A tryptophan, the only one in its sequence, sits on a strand at the binding site of the target, an IraD/Gp25-like domain-containing protein from Dyella, or possibly one domain of it. A 70-residue minibinder meets this site with two helices and the loop between them. Every structure here is predicted, and every judgment about binding is computed rather than measured.

Target sequence: MLLTDDQTDQRSLLRFGTEAVELLIQRDFSALADRFGYARAYDRRASEAIEVDLATCLAEAKQEVSHVTPWQTVKYFKPNDTNLFAVVECVVRMPEGASVLVELIVREGGSGRHVSLEDISLA

Starting binder, the first working design: MPELSPEQIAHYRRTIRYGVRLFSDGEAVYAAEESPEQRAVRRRRFFRRLAELAREHPEVARRLLEEALQ

The two are predicted to dock like this:
Amino acid sequence: MLLTDDQTDQRSLLRFGTEAVELLIQRDFSALADRFGYARAYDRRASEAIEVDLATCLAEAKQEVSHVTPWQTVKYFKPNDTNLFAVVECVVRMPEGASVLVELIVREGGSGRHVSLEDISLA
Amino acid sequence: MPELSPEQIAHYRRTIRYGVRLFSDGEAVYAAEESPEQRAVRRRRFFRRLAELAREHPEVARRLLEEALQ
Repeated sequence: MLLTDDQTDQRSLLRFGTEAVELLIQRDFSALADRFGYARAYDRRASEAIEVDLATCLAEAKQEVSHVTPWQTVKYFKPNDTNLFAVVECVVRMPEGASVLVELIVREGGSGRHVSLEDISLA
Repeated sequence: MPELSPEQIAHYRRTIRYGVRLFSDGEAVYAAEESPEQRAVRRRRFFRRLAELAREHPEVARRLLEEALQ
């Protein structure tokens, strides 16, 4: 998703993180993929890849006892050779009781800054 | 072993460089100080993806880690 200059402040990025988490909790994988894409989709459909990766996290959670408290943060990067501008890290408690890490990244590109869904993993 | 696509390599490269930079001071500007629990979550995510890559493509994992440590 292409960002305007007014959408890269901490409040705006935290809002995008909240939107992504809410869509994930609702299991609206199509809306999540349409809005943010998914970097781990590769050659798969993005919505299906999100669904599979979440299912993997939930299956792994059954094997572990973890009580990671939900939180959300934004981290900015100094100029670098991978064009990383910022990351939004969101730990969310799923209804099944698993804690999942949802990461959005903001990258610099030729047409401006873009936010996208980078990874879903067990927290 | 199946070859990694350019998209897969790009994702792992970002993951490894992000992980290494956040372990090394001076590459990131935080909005707030990172708590020990937040750092532990970030470390687990980094090592989870690194282990995933190393299981199937250990030479790629080594190369990307070396690149990030330059």

## Candidate 1

I'd call E to A at position 27, with E to L at position 52, a large predicted loss. Binder E27, in the loop, makes a backbone hydrogen bond with target K78, which alanine only grazes. Alanine has the same backbone groups, so the loop presumably shifts. On the second helix, leucine gives up the salt bridge from binder E52 to target R40. Either change could be responsible.

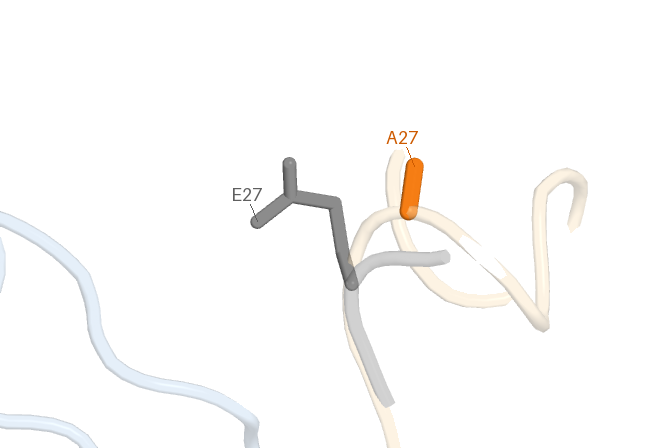
E to A at position 27, old side chain gray and new orange; target residues, blue in these close-ups, are too distant to appear. Only one of the repeated predictions is pictured each time, with dashes for its possible hydrogen bonds; the text goes by what most predictions agree on, which may be fewer bonds.

## Candidate 2

For R to Q at position 14 and E to K at position 34, the computed verdict is a heavy loss. On the first helix, glutamine hydrogen-bonds to target R107 but surrenders the arginine's salt bridge to target E118. In the loop, lysine loses the salt bridge to target K75, which probably repels it.

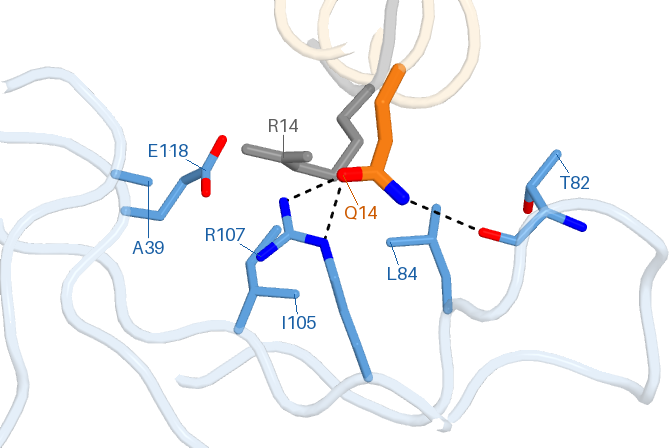
R to Q at position 14, near target L84, I105, R107 and E118.

## Candidate 3

With H to E at position 11 and R to L at position 49, the binder is predicted to hold far more loosely. Both original residues pack against target R40 and engage target D119, the histidine by a hydrogen bond and the arginine by a salt bridge. The variant cannot be placed reliably, but extra negative charge near target E118 and D119 is a plausible culprit.

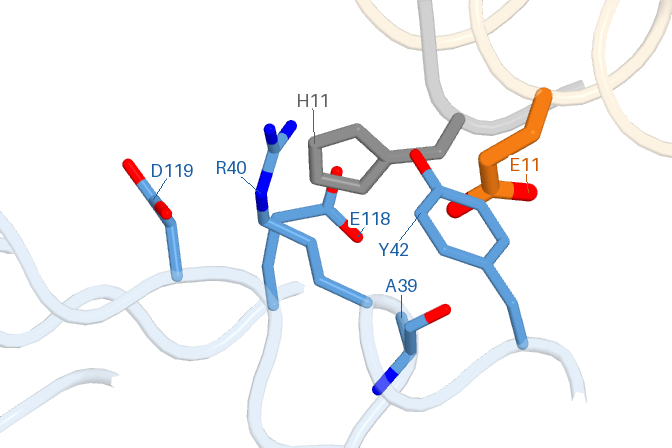
H to E at position 11, near target R40, Y42, E118 and D119.

## Candidate 4

I'd count Q to W at position 8, with R to Y at position 49, as a large setback for predicted binding. Binder Q8 rests on target Y42, while binder R49 reaches target D119 and the backbone of I120. Again the placement is too uncertain to read. Bulky rings may fit poorly, or the lost positive charge may matter.

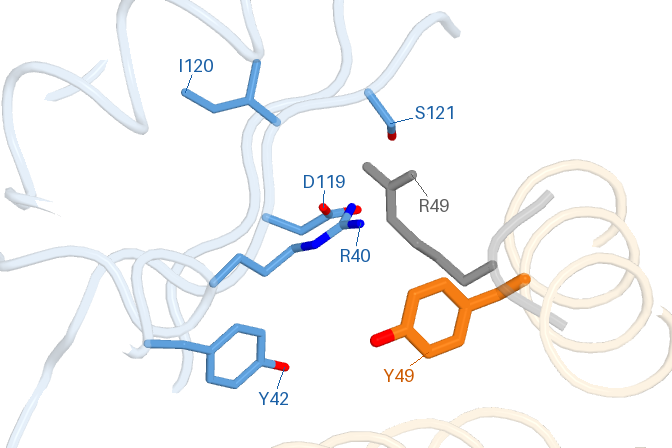
R to Y at position 49, near target R40, D119 and I120.

## Candidate 5

Next come H to Y at position 11 and R to K at position 45. The computed verdict is a gain, and this becomes the working design. Tyrosine keeps the packing on target R40 and E118 and the hydrogen bond to D119, though not the one to the E118 backbone. Lysine, like arginine, lies against target L101 and forms salt bridges with E103 and D119. The contacts change too little to explain the gain or assign it to either substitution.

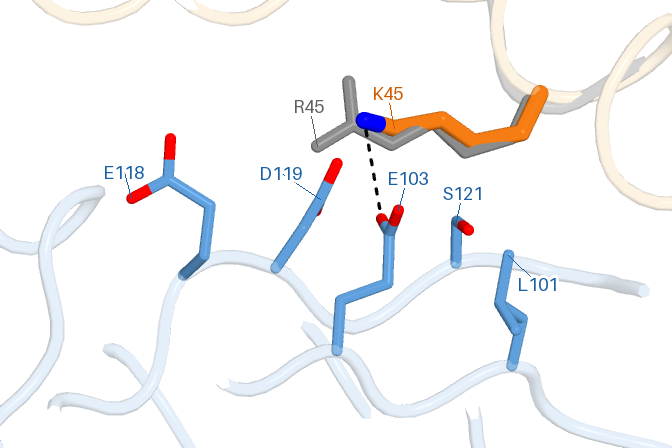
R to K at position 45, near target L101, E103 and D119.

## Candidate 6

Given Q to N at position 8 and R to Q at position 42, the binder is expected to bind more loosely. Asparagine still touches target Y42. Glutamine removes a positive charge near target K75 and hydrogen-bonds to target E89 and E103, which looks attractive. However, binder R14 and Y18 lose packing on target I105 and V87, perhaps outweighing that local benefit.

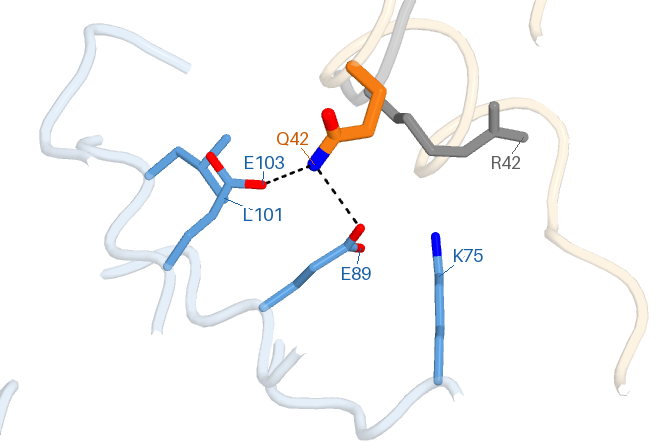
R to Q at position 42, near target K75, E89 and E103.

## Candidate 7

I'd call A to F at position 28, with K to R at position 45, neutral for predicted binding, so neither stays. Phenylalanine extends the loop's contact from target F77 to K75 and Y76. Arginine keeps the salt bridge to target E103 but only packs against D119. Either basic residue seems acceptable at 45, although the two substitutions could offset each other.

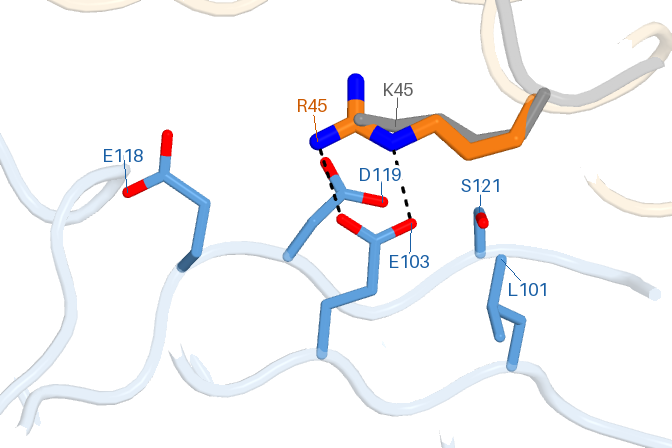
K to R at position 45, near target L101, E103 and D119.

## Candidate 8

For L to I at position 22 and R to A at position 48, the modelled verdict is little change, and the working design stands. Binder L22 only brushes target K75, so isoleucine has little to lose. Alanine drops a salt bridge to target E60, plus packing and a backbone hydrogen bond at target L122. These contacts appear dispensable.

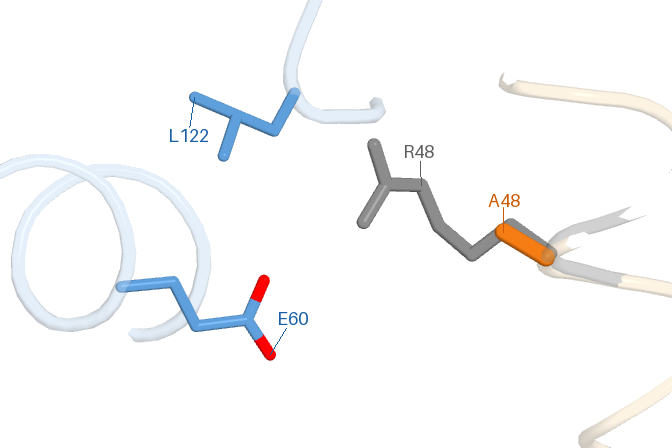
R to A at position 48, near target E60 and L122.

## Candidate 9

With R to K at position 14 and G to D at position 26, predicted binding loosens. Lysine preserves the salt bridge to target E118 but trades target I105 for L84. Aspartate loses the glycine's backbone hydrogen bond to target K78, perhaps because the loop needs glycine's flexibility. Keeping the charge at 14 does not protect this pair.

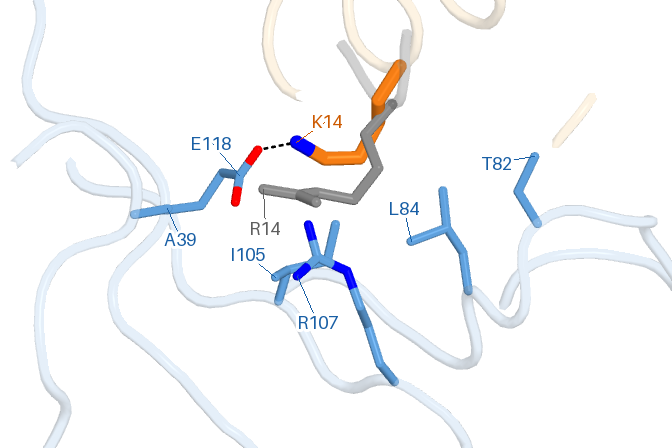
R to K at position 14, near target L84, I105, R107 and E118.

## Candidate 10

I'd rate A to K at position 31, with E to D at position 34, as making no real difference to predicted binding, and neither is kept. Binder A31 scarcely reaches the target, and lysine finds no lasting partner. The shorter aspartate retains the salt bridge to target K75, suggesting that charge matters more than length at 34.

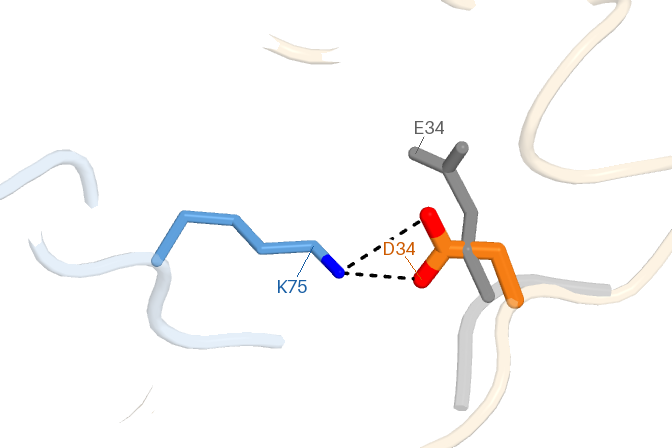
E to D at position 34, near target K75.

## Candidate 11

Take Y to W at position 18 and R to L at position 21. The computed verdict is neutral, leaving the working design unchanged. Tryptophan covers the same hydrophobic patch of target F77, L84 and V87 and extends to E103 and I105, but loses the hydrogen bond to E89. Leucine packs on target F77, where arginine only skimmed the nearby loop. Added packing may balance the missing polar contact.

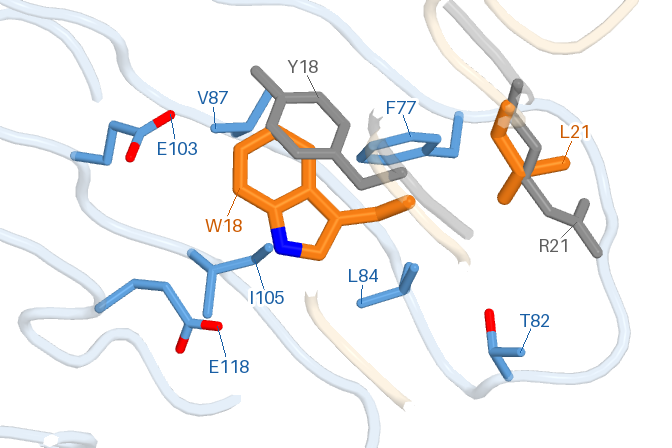
Y to W at position 18 and R to L at position 21, near target F77, L84, V87 and I105.

## Candidate 12

Once R to N at position 14 and A to I at position 31 are in place, the modelled grip weakens. Asparagine, short and neutral, abandons target I105, R107 and E118 and just grazes T82. Isoleucine gains packing on target Y76 and K78 and a backbone hydrogen bond to Y76, apparently too little to compensate.

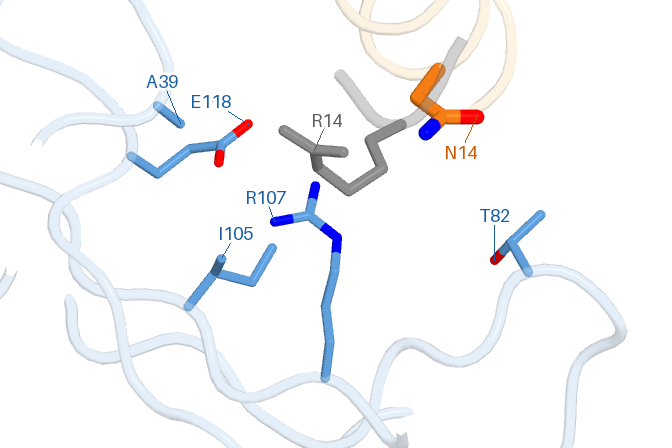
R to N at position 14, near target T82, I105, R107 and E118.

## Candidate 13

I'd call R to Y at position 14, with L to V at position 22, a predicted loss. Tyrosine packs on target L84, I105 and E118 and hydrogen-bonds to E103, but cannot form a salt bridge. Valine loses only a faint touch on target K75. I suspect arginine's combination of reach and charge suits position 14, though no substitution there is tested alone.

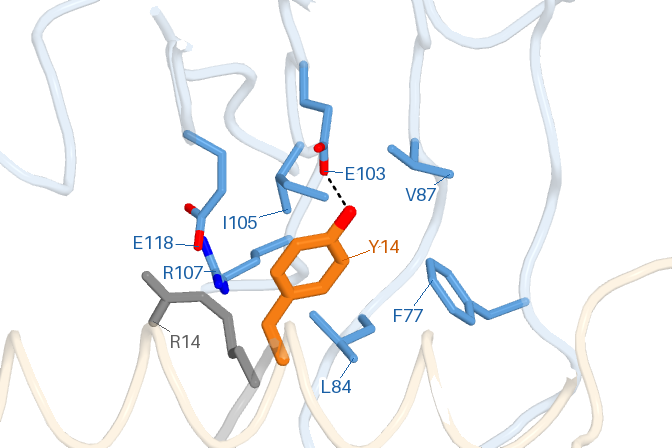
R to Y at position 14, near target L84, E103, I105 and E118.

## Candidate 14

For E to K at position 27 and K to N at position 45, the computed verdict is a large loss. Asparagine hydrogen-bonds to target D119 and S121, but the salt bridges to E103 and D119 vanish, probably leaving that acidic pair poorly compensated. Lysine at 27 loses the backbone hydrogen bond to target K78, as alanine does, so the loop may share the blame.

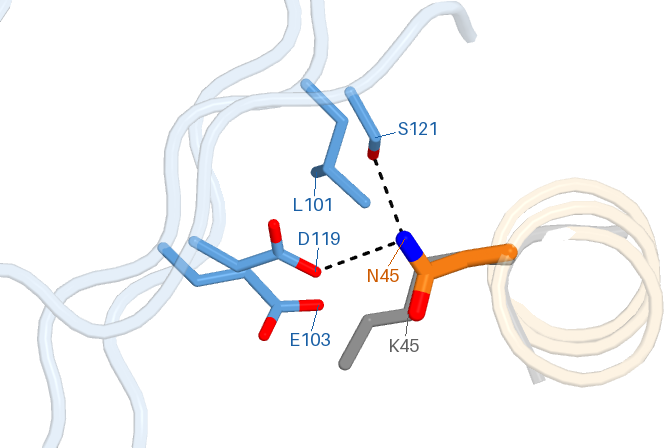
K to N at position 45, near target L101, E103, D119 and S121.

## Candidate 15

With R to E at position 21 and A to D at position 28, the binder is predicted to bind more tightly, and both enter the working design. Binder R21 hardly meets the target, and glutamate makes no stable contact. Aspartate exchanges alanine's packing on target F77 for a backbone hydrogen bond with K78. The loop may settle differently, or the extra negative charge may suit target K75 and K78, although no new salt bridge appears.

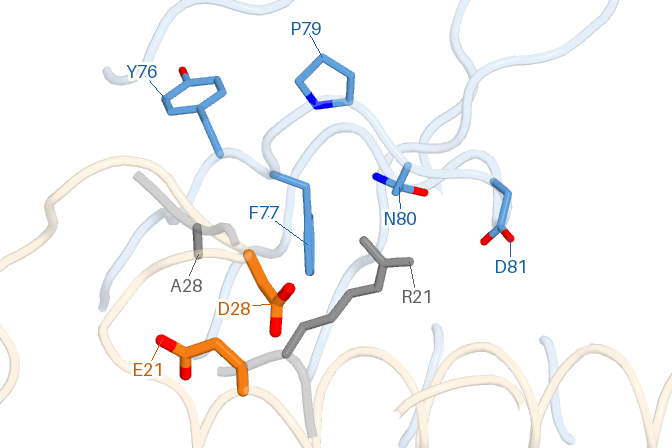
A to D at position 28 and R to E at position 21, near target Y76, F77 and P79.

## Candidate 16

I'd judge Y to M at position 11, with R to Q at position 17, a step down in predicted binding. Methionine packs on target R40 and Y42 but loses E118 and, lacking a hydroxyl, the hydrogen bond to D119. Glutamine retreats from target T82 and L84. Both loosen the first helix's contacts, which probably explains the loss.

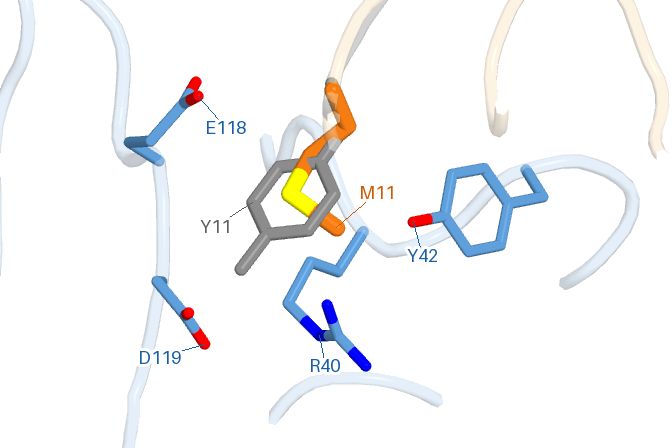
Y to M at position 11, near target R40, Y42, E118 and D119.

## Candidate 17

For D to W at position 28 and R to K at position 49, the modelled verdict is neutral, so neither is retained. Tryptophan keeps the backbone hydrogen bond to target K78, suggesting that this position needs no acid. Lysine stays near target R40 but loses the salt bridge to D119 and the hydrogen bond to I120. Those particular bonds seem expendable, at least while the positive charge remains.

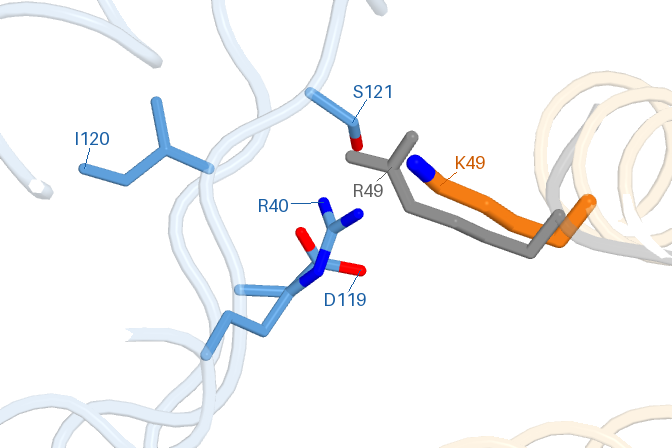
R to K at position 49, near target R40, D119 and I120.

## What the target wants

The best design is candidate 15, combining H to Y at position 11, R to E at position 21, A to D at position 28 and R to K at position 45. Its interface is modelled confidently, and its predicted binding is far better than the starting binder's.

Final sequence: MPELSPEQIAYYRRTIRYGVELFSDGEDVYAAEESPEQRAVRRRKFFRRLAELAREHPEVARRLLEEALQ

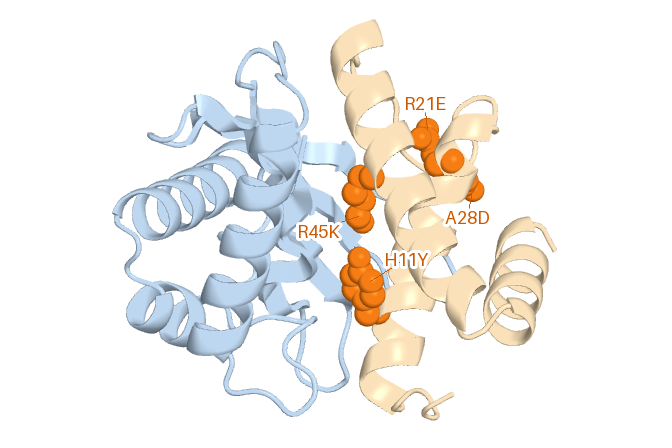
The final complex, target pale blue and binder pale orange, with side chains that differ from the start as orange spheres.

Because substitutions come in pairs, these preferences are inferences. On the first helix, the predictions favor a hydrogen-bonding ring at 11 against target R40 and D119, arginine at 14 beside target E118, and an aromatic at 18 over target F77 and V87. In the loop, they favor backbone pairing with target Y76 and K78, with binder G26 and E27 left intact and an acid at 34 facing target K75. Position 28 accepts varied side chains.

On the second helix, they favor lysine or arginine at 45 for target E103 and D119, and a basic residue at 49. Binder Q38 and V41 pack on the target's tryptophan, W71, but remain untested, while position 48 looks forgiving. The predictions argue against neutralizing 14, 45 or 49, reversing the charge at 27 or 34, or placing an acid at 11.